The binder covers a surface of YdaF, a putative ribosomal N-acetyltransferase from Clostridia, that is made up of helices, neighbouring strands and loops. This surface mixes aromatic and aliphatic side chains with many acidic ones, and the binder is a 76-residue miniprotein. All structures here are computed, and the effect of each edit is inferred from those models rather than measured.

Target sequence: MNICIETERLILRKFNIDDAVKLQEICSEQYILKWMPDWGVSMEVRKEWLKALIDQYKSIDKENIRVCLAVTLKDNGRLIGMIAIQNKEEVNNEIELAYFITENLSNKGYITEASKAITIWALNNFQLDYIMAIIEPDNFQSQRVIEKCGFIKQGTKYVVNTGEEYEKSYYYYRLYNKC

Starting binder sequence: ESLADRLEGYLRLARFLPRSAFLAMARRVIRRAPSDEELREAEEDLAFRGRRRFRELRRDVRRAIREVLAEREAER

Predicted complex (target, then binder):
């Protein structure tokens, strides 16, 4: 499956191994690690993970949805973040939208633009009933992003999220397919 | 960076891969370890790390280490 999603300002493309250095720089930012502390791994681990991710693009199907794409600027090709549509074991294996973006570009509407594009693509390409997101109650920036994408808050869930030790309260959002 | 530290790093990211792909990656790293002592130390160290998180996957990685050790013993 050849996956490339173009927006007004962005190209959402498959990762390649050359992305490792810039991805490591982004994943080392305290802005990113605040919400995803497990992403602070060595370059050696990052490269092996990236190789495994790249190998997975051949196996994407309706039973194994793990579409994890590089968010890049159209005009200069710069990697600025990552966006994914993926099974979320911690939430009844529902299909989750997840993303991050480098801090200095986090308030320019890029992630909203990317999120709208990938969700429309995924809903249609996999014929999903809905996509969900879970967001910390004190992460107001992400709440605004997901709401601008048309997600509707369904309530609160208690989840032991990836890399966490105890249950925490999360706002639970859904975006339903129009069909 | 110890082998256990590297394997713990992979465990932290394992949820973004199918289980079979993760285990294949882990086995590749394990097989590159230069000595049986390093493998035994890593297996023991992982047993003491993290009581709740990734428990089943950590158990799988430890089993993979033991399997590689057994393979090396059989080849001697």
């Amino acid at each position: 499956m050849n996956i490339c999603i173009e927006t007004e300002r962005l190209i959402l493309r498959k990762f390649n191994i050359d992305d490792a250095v810039k991805l490591q720089e982004i994943c080392s930012e305290q802005y990113i690690l605040k919400w995803m502390p497990d992403w602070g791994v060595s370059m050696e681990v990052r490269k092996e993970w990236l190789k495994a991710l790249i190998d997975q693009y051949k196996s994407i199907d309706k039973e194994n949805i793990r579409v994890c794409l590089a968010v890049t600027l159209k005009d200069n090709g710069r990697l600025i973040g990552m966006i994914a549509i993926q099974n979320k074991e911690e939430v009844n294996n529902e299909i989750e939208l997840a993303y991050f973006i480098t801090e200095n570009l986090s308030n320019k509407g890029y992630i909203t633009e990317a999120s709208k594009a990938i969700t429309i693509w995924a809903l249609n390409n996999f014929q999903l009933d809905y996509i969900m997101a879970i967001i910390e109650p004190d992460n107001f920036q992400s709440q605004r992003v997901i709401e601008k994408c048309g997600f509707i808050k369904q309530g609160t869930k208690y989840v032991v999220n990836t890399g966490e030790e105890y249950e925490k309260s999360y706002y639970y959002y859904r975006l339903y397919n129009k069909c | 960076e110890s082998l256990a530290d590297r394997l713990e790093g992979y465990l932290r990211l394992a949820r973004f891969l199918p289980r079979s792909a993760f285990l294949a990656m882990a086995r590749r790293v394990i097989r590159r370890a230069p000595s049986d002592e390093e493998l035994r130390e890593a297996e023991e160290d992982l047993a003491f790390r993290g009581r709740r998180r990734f428990r089943e996957l950590r158990r799988d990685v430890r089993r993979a280490i033991r399997e590689v050790l057994a393979e090396r013993e059989a080849e001697r």

Edits always refer to binder residues. Each design is built on, and compared with, the best one so far, called the working design.

## Design 1: R53G

R53G yields a binder predicted to be about equivalent to the starting one, which remains the working design. The binder's loop residue Arg53 lies against target Gly163, Glu164 and Glu165, hydrogen-bonding to the Gly163 backbone. Glycine instead makes a backbone hydrogen bond with Glu164, and binder Arg51 gains a salt bridge to Glu165, which may compensate.

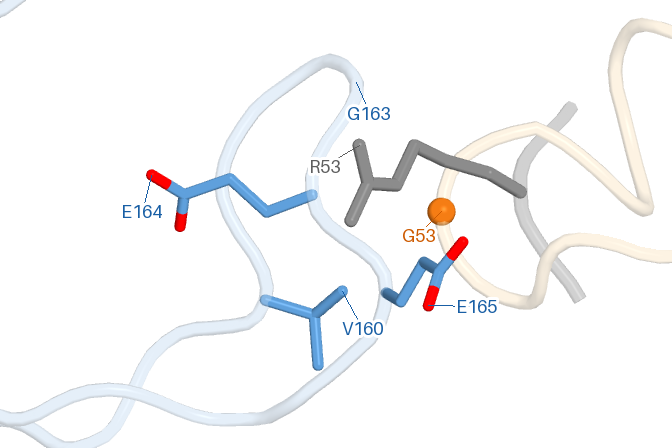
R53G beside target Gly163, Glu164 and Glu165, with the old side chain gray, the new one orange and target residues blue. In every panel, a dashed line is a polar contact in that particular model; the discussion ignores those that don't recur across predictions.

## Design 2: R6H and A21F

Here R6H and A21F are examined together. Predicted binding is diminished, and both are dropped. In the binder's first helix, Arg6 rests on target Glu44 and Val45 and pairs with the Glu44 charge, which the shorter, mostly neutral histidine would do poorly. Ala21, in the second helix, only grazes target Gln56. The variant has no reliable pose, so the cause is uncertain.

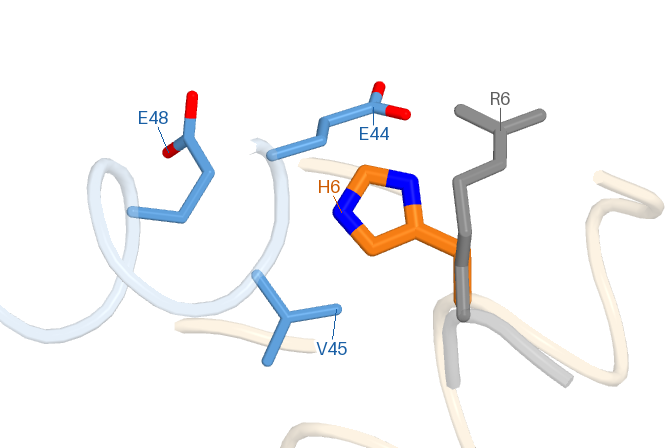
R6H near target Glu44, Val45 and Glu48.

## Design 3: Y10W, R15W and F16I

The Y10W, R15W and F16I variant is expected to lose much affinity and is set aside. Along the first helix, Tyr10 meets target Val45 and Glu48, Arg15 meets Arg66 and Thr162, and Phe16 meets Trp39, Trp49 and Gln86. The model cannot place the variant with confidence. Added bulk, lost charge or the missing ring at position 16 could each contribute.

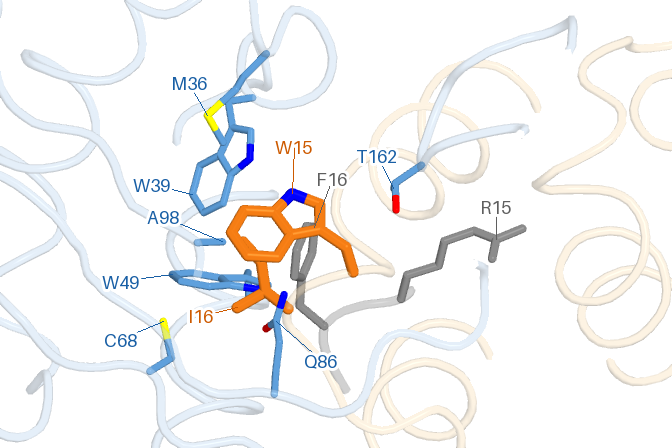
F16I and R15W with target Trp39, Trp49, Gln86 and Thr162.

## Design 4: R12Q, L17S and R52M

Once R12Q, L17S and R52M are introduced, the predicted interaction weakens, so none is kept. Binder Arg12 lies on target Asp38, Leu17 covers Trp49 and Ala52, and Arg52 brushes Glu165 and Tyr166. No dependable pose emerges, but the edits remove both nonpolar cover and positive charge near acidic residues.

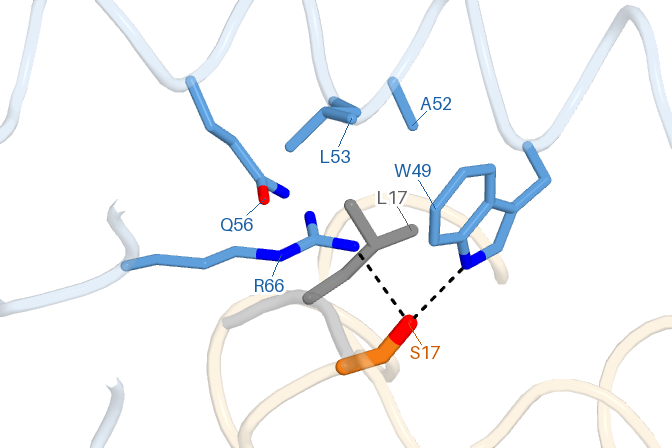
L17S beside target Trp49, Ala52 and Leu53.

## Design 5: F16W

F16W, applied alone, yields a binder predicted to be much tighter, and this becomes the working design. Tryptophan keeps phenylalanine's contacts with target Trp39, Trp49 and Gln86, and also reaches Met82, Ala84 and Ala98 on the strands. The larger ring system appears to fill a mostly hydrophobic pocket that phenylalanine only partly occupies.

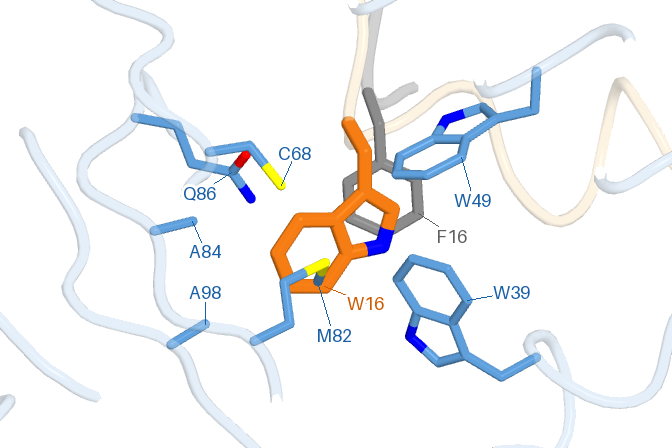
F16W among target Trp39, Trp49, Met82, Ala84, Gln86 and Ala98.

## Design 6: R6I, Y10F and L13K

Here R6I, Y10F and L13K are examined. Modelled binding is diminished, and the working design stays. Ile6 still touches target Glu44 but loses the salt bridge and the Val45 contact, while Phe10 sits much as tyrosine does. Leu13, in the first helix, nestles against target Trp39, Val41 and Trp49. Lysine there loses Trp39 and brings a like charge near target Arg46. Binder Trp16 also gains a hydrogen bond to Asp38 but slips off Ala98. The charge changes are plausible causes, though neither is isolated.

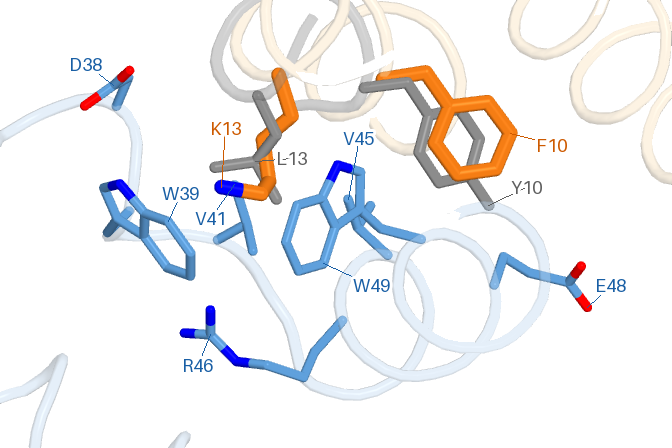
L13K and Y10F near target Trp39, Val41, Val45, Arg46 and Trp49.

## Design 7: G50P

The G50P variant is predicted to lose affinity and is discarded. Either residue at this binder loop position only skims target Glu165, so the contacts do not explain the result. Proline may restrict a backbone that needs glycine's freedom.

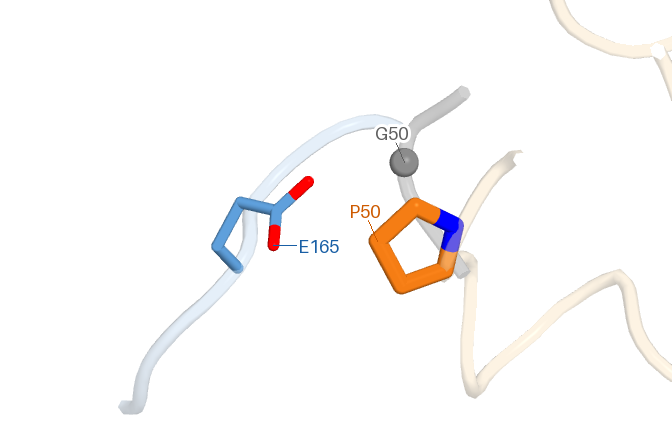
G50P near target Glu165.

## Design 8: R15Y, W16I and F54N

Once R15Y, W16I and F54N are introduced, the modelled interaction weakens sharply, and all are rejected. Tyr15 gains a hydrogen bond to target Trp39 but gives up arginine's salt bridge to Glu96. Ile16 retains only Trp39 and Trp49, leaving the strand residues uncovered. In the binder's loop, Phe54 rests on target Thr162 and Gly163, whereas asparagine finds no lasting contact. The loss fits a preference for a large ring at position 16, but the other edits may share responsibility.

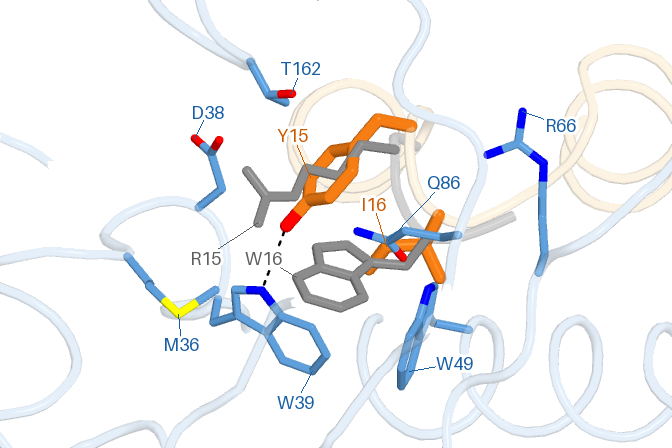
W16I and R15Y with target Trp39, Trp49, Arg66, Gln86 and Thr162.

## Design 9: E1S, L13G and L17E

E1S, L13G and L17E together yield a far looser binder in the prediction and are not kept. Binder Glu1 hydrogen-bonds to target Ser42, while Leu13 and Leu17 both lean on Trp49, with Leu17 also covering Ala52 and Leu53. The variant's placement is unreliable. Stripping one leucine's side chain and making the other acidic probably suits this hydrophobic patch poorly.

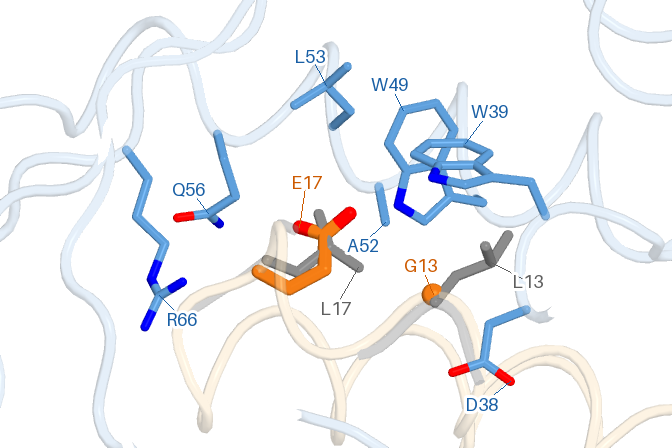
L17E and L13G, laid onto the earlier design's pose, near target Trp39, Trp49, Ala52 and Leu53.

## Design 10: L13F, M25W and R32V

Here L13F, M25W and R32V are examined. Predicted binding is greatly diminished, so the working design is unchanged. In the second helix, Met25 lies on target Glu48 and Ala52, and Arg32 forms a salt bridge with Glu48 that valine cannot make. The rings at positions 13 and 25 may also crowd the interface, but no trustworthy pose shows this.

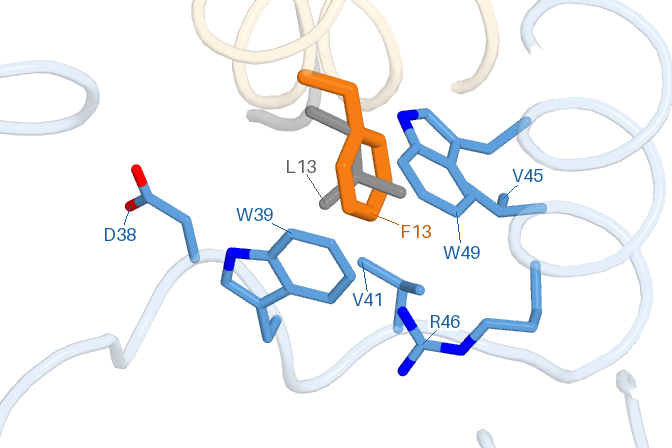
L13F near target Trp39, Val41 and Trp49.

## Design 11: R12P, M25A and R53M

The R12P, M25A and R53M variant is expected to lose a great deal of affinity and is dropped. In the working design, Arg12 and Arg53 both form salt bridges with target Asp38, and Arg12 also hydrogen-bonds to the backbone of Pro37 and Gly40. The new complex is too uncertain to read. Both charges are gone, alanine offers less cover than Met25, and proline may distort the first helix.

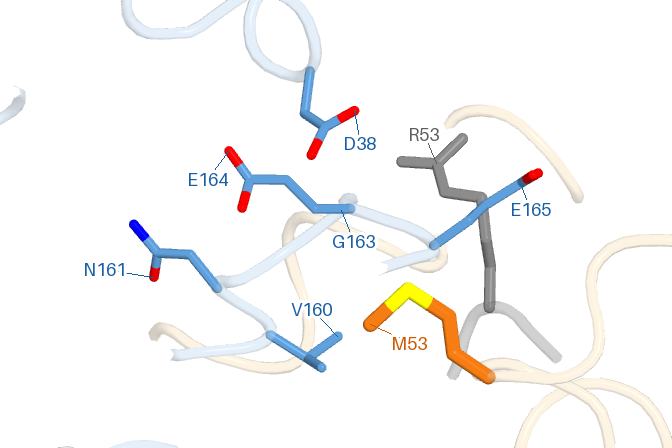
R53M near target Asp38, Gly163, Glu164 and Glu165.

## Design 12: L13F

Once L13F is introduced alone, the predicted interaction weakens greatly, with no credible pose, and the edit is discarded. This change could therefore account for design 10 by itself. The space between target Trp39, Val41 and Trp49 seems to suit leucine's size and shape, so hydrophobicity alone is apparently not enough.

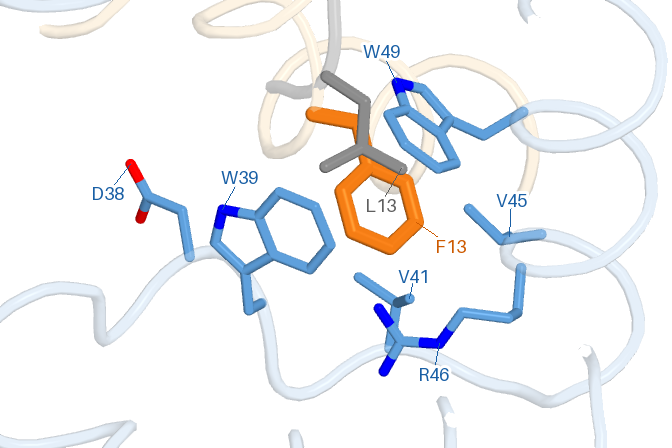
L13F with target Trp39, Val41, Val45 and Trp49.

## Design 13: A21H and R53G

A21H with R53G yields a binder predicted to be looser, and the pair is not kept. His21 presses on target Gln56, which alanine hardly reaches. Gly53 again bonds to the Glu164 backbone but forfeits the salt bridge to Asp38. R53G was neutral in design 1, which casts suspicion on histidine, although that comparison predates Trp16.

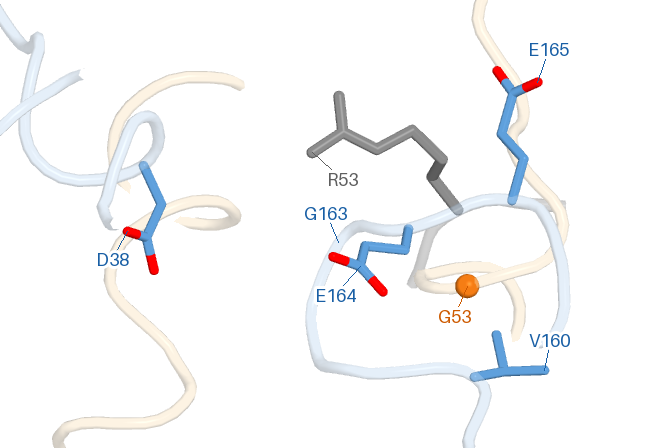
R53G near target Asp38, Gly163, Glu164 and Glu165.

## Design 14: Y10R, L17V and R32Y

Here Y10R, L17V and R32Y are examined. Computed binding is strongly diminished, and all are dropped. The edits remove the ring lying on target Val45 and Glu48, shorten the side chain covering Trp49, Ala52 and Leu53, and give up a salt bridge to Glu48. Without a dependable pose, their effects cannot be separated.

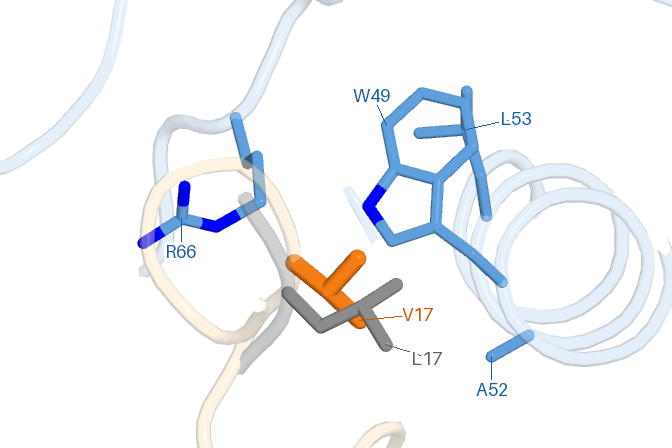
L17V beside target Trp49, Ala52 and Leu53.

## Design 15: P18S, A21N and I30A

The P18S, A21N and I30A variant is predicted to gain considerable affinity and becomes the working design. Pro18, in the loop after the first helix, rests on target Gln56, Asn64 and Arg66. Serine trades those contacts for a backbone hydrogen bond to Gln56, and Asn21 and the Trp16 backbone now bond to Gln56 too. Binder Arg52 also settles against Glu165, while position 30 stays off the interface. The network around Gln56 is a likely reason, though no single edit can be credited.

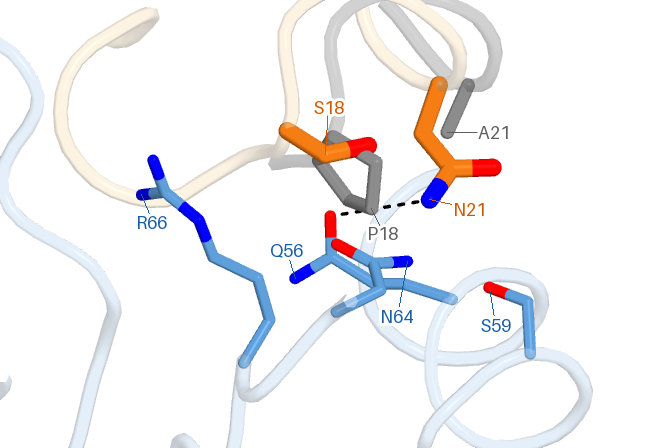
P18S and A21N around target Gln56, Asn64 and Arg66.

## Design 16: Y10F and R53G

Once Y10F and R53G are introduced, the predicted interaction strengthens, and both are carried forward. Phe10 keeps tyrosine's contacts with target Val45 and Glu48. Gly53 gives up the salt bridge to Asp38 and the hydrogen bond to the Gly163 backbone, but binder Arg51 takes over both. Binder Arg28 also gains a salt bridge to target Asp55. Each edit has appeared in a design predicted to be weaker, so the benefit may depend on the surrounding sequence.

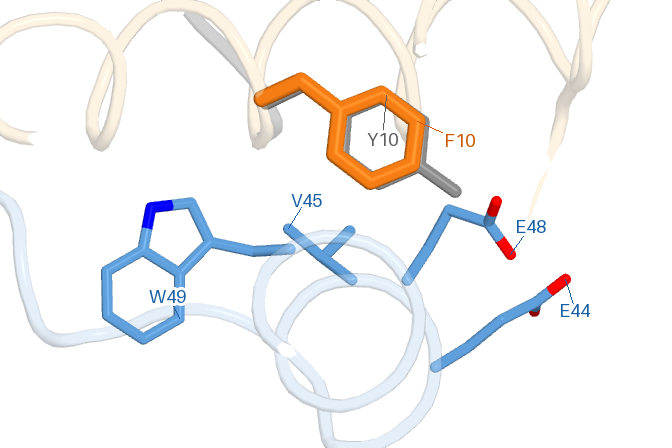
Y10F near target Val45, Glu48 and Trp49.

## Design 17: E1D, S18E and R51H

E1D, S18E and R51H yield a binder predicted to be looser and are not kept. Asp1 loses the hydrogen bond to target Ser42. Glu18 retains the backbone bond to Gln56 and adds contact with Asn64. His51 still touches Gly163 but loses its hydrogen bond and the salt bridge to Asp38, and binder Arg12 loses its Asp38 salt bridge too. Leaving that acid without these partners may explain the decline.

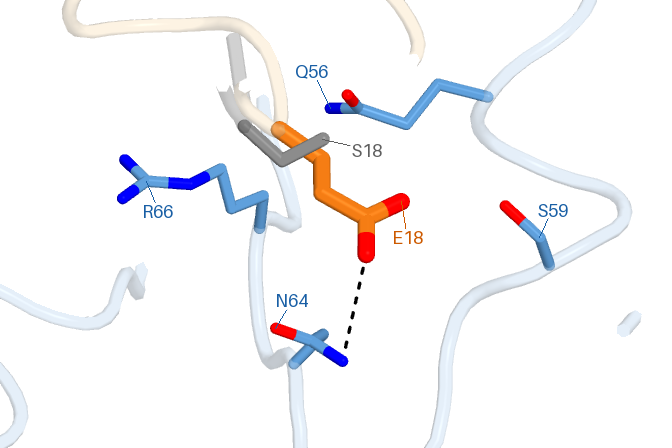
S18E near target Gln56, Asn64 and Arg66.

## What the target wants

Design 16 is the best overall. It carries Y10F, F16W, P18S, A21N, I30A and R53G, and is predicted to bind far better than the start, with a confidently modelled interface.

Final binder sequence: ESLADRLEGFLRLARWLSRSNFLAMARRVARRAPSDEELREAEEDLAFRGRRGFRELRRDVRRAIREVLAEREAER

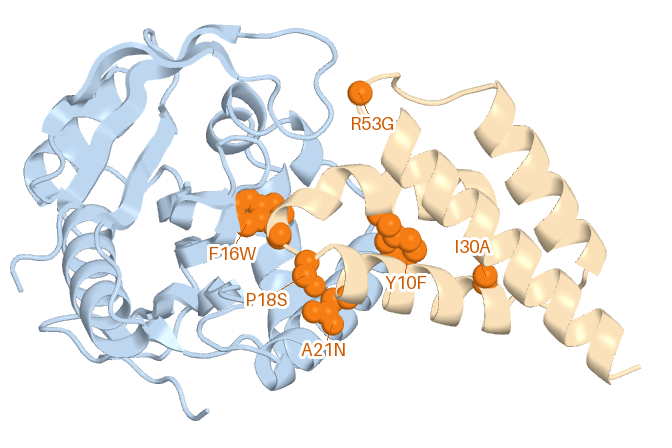
The final complex, with the target pale blue, the binder pale orange and the side chains that differ from the start as orange spheres.

The predictions favor a hydrophobic core around target Trp39 and Trp49. Its clearest requirements are tryptophan at binder position 16, reaching Met82, Ala84 and Ala98, and leucine at position 13. Leu17, Phe10, Met25 and Phe54 extend the nonpolar cover, though none was varied alone.

Around that core, the models favor hydrogen bonds to target Gln56, from Asn21 and the backbone at Ser18 and Trp16. They also favor arginines facing the target's acids: binder Arg6 to Glu44, Arg12 and Arg51 to Asp38, Arg15 to Glu96, Arg28 to Asp55, Arg32 to Glu48 and Arg52 to Glu165. Position 53 can be glycine when a neighbouring arginine serves that side of the target.

The predictions argue most directly against phenylalanine at position 13 and proline at position 50. Combined edits also caution against shrinking position 16, placing small or charged residues at 13 or 17, and removing salt bridges without a replacement.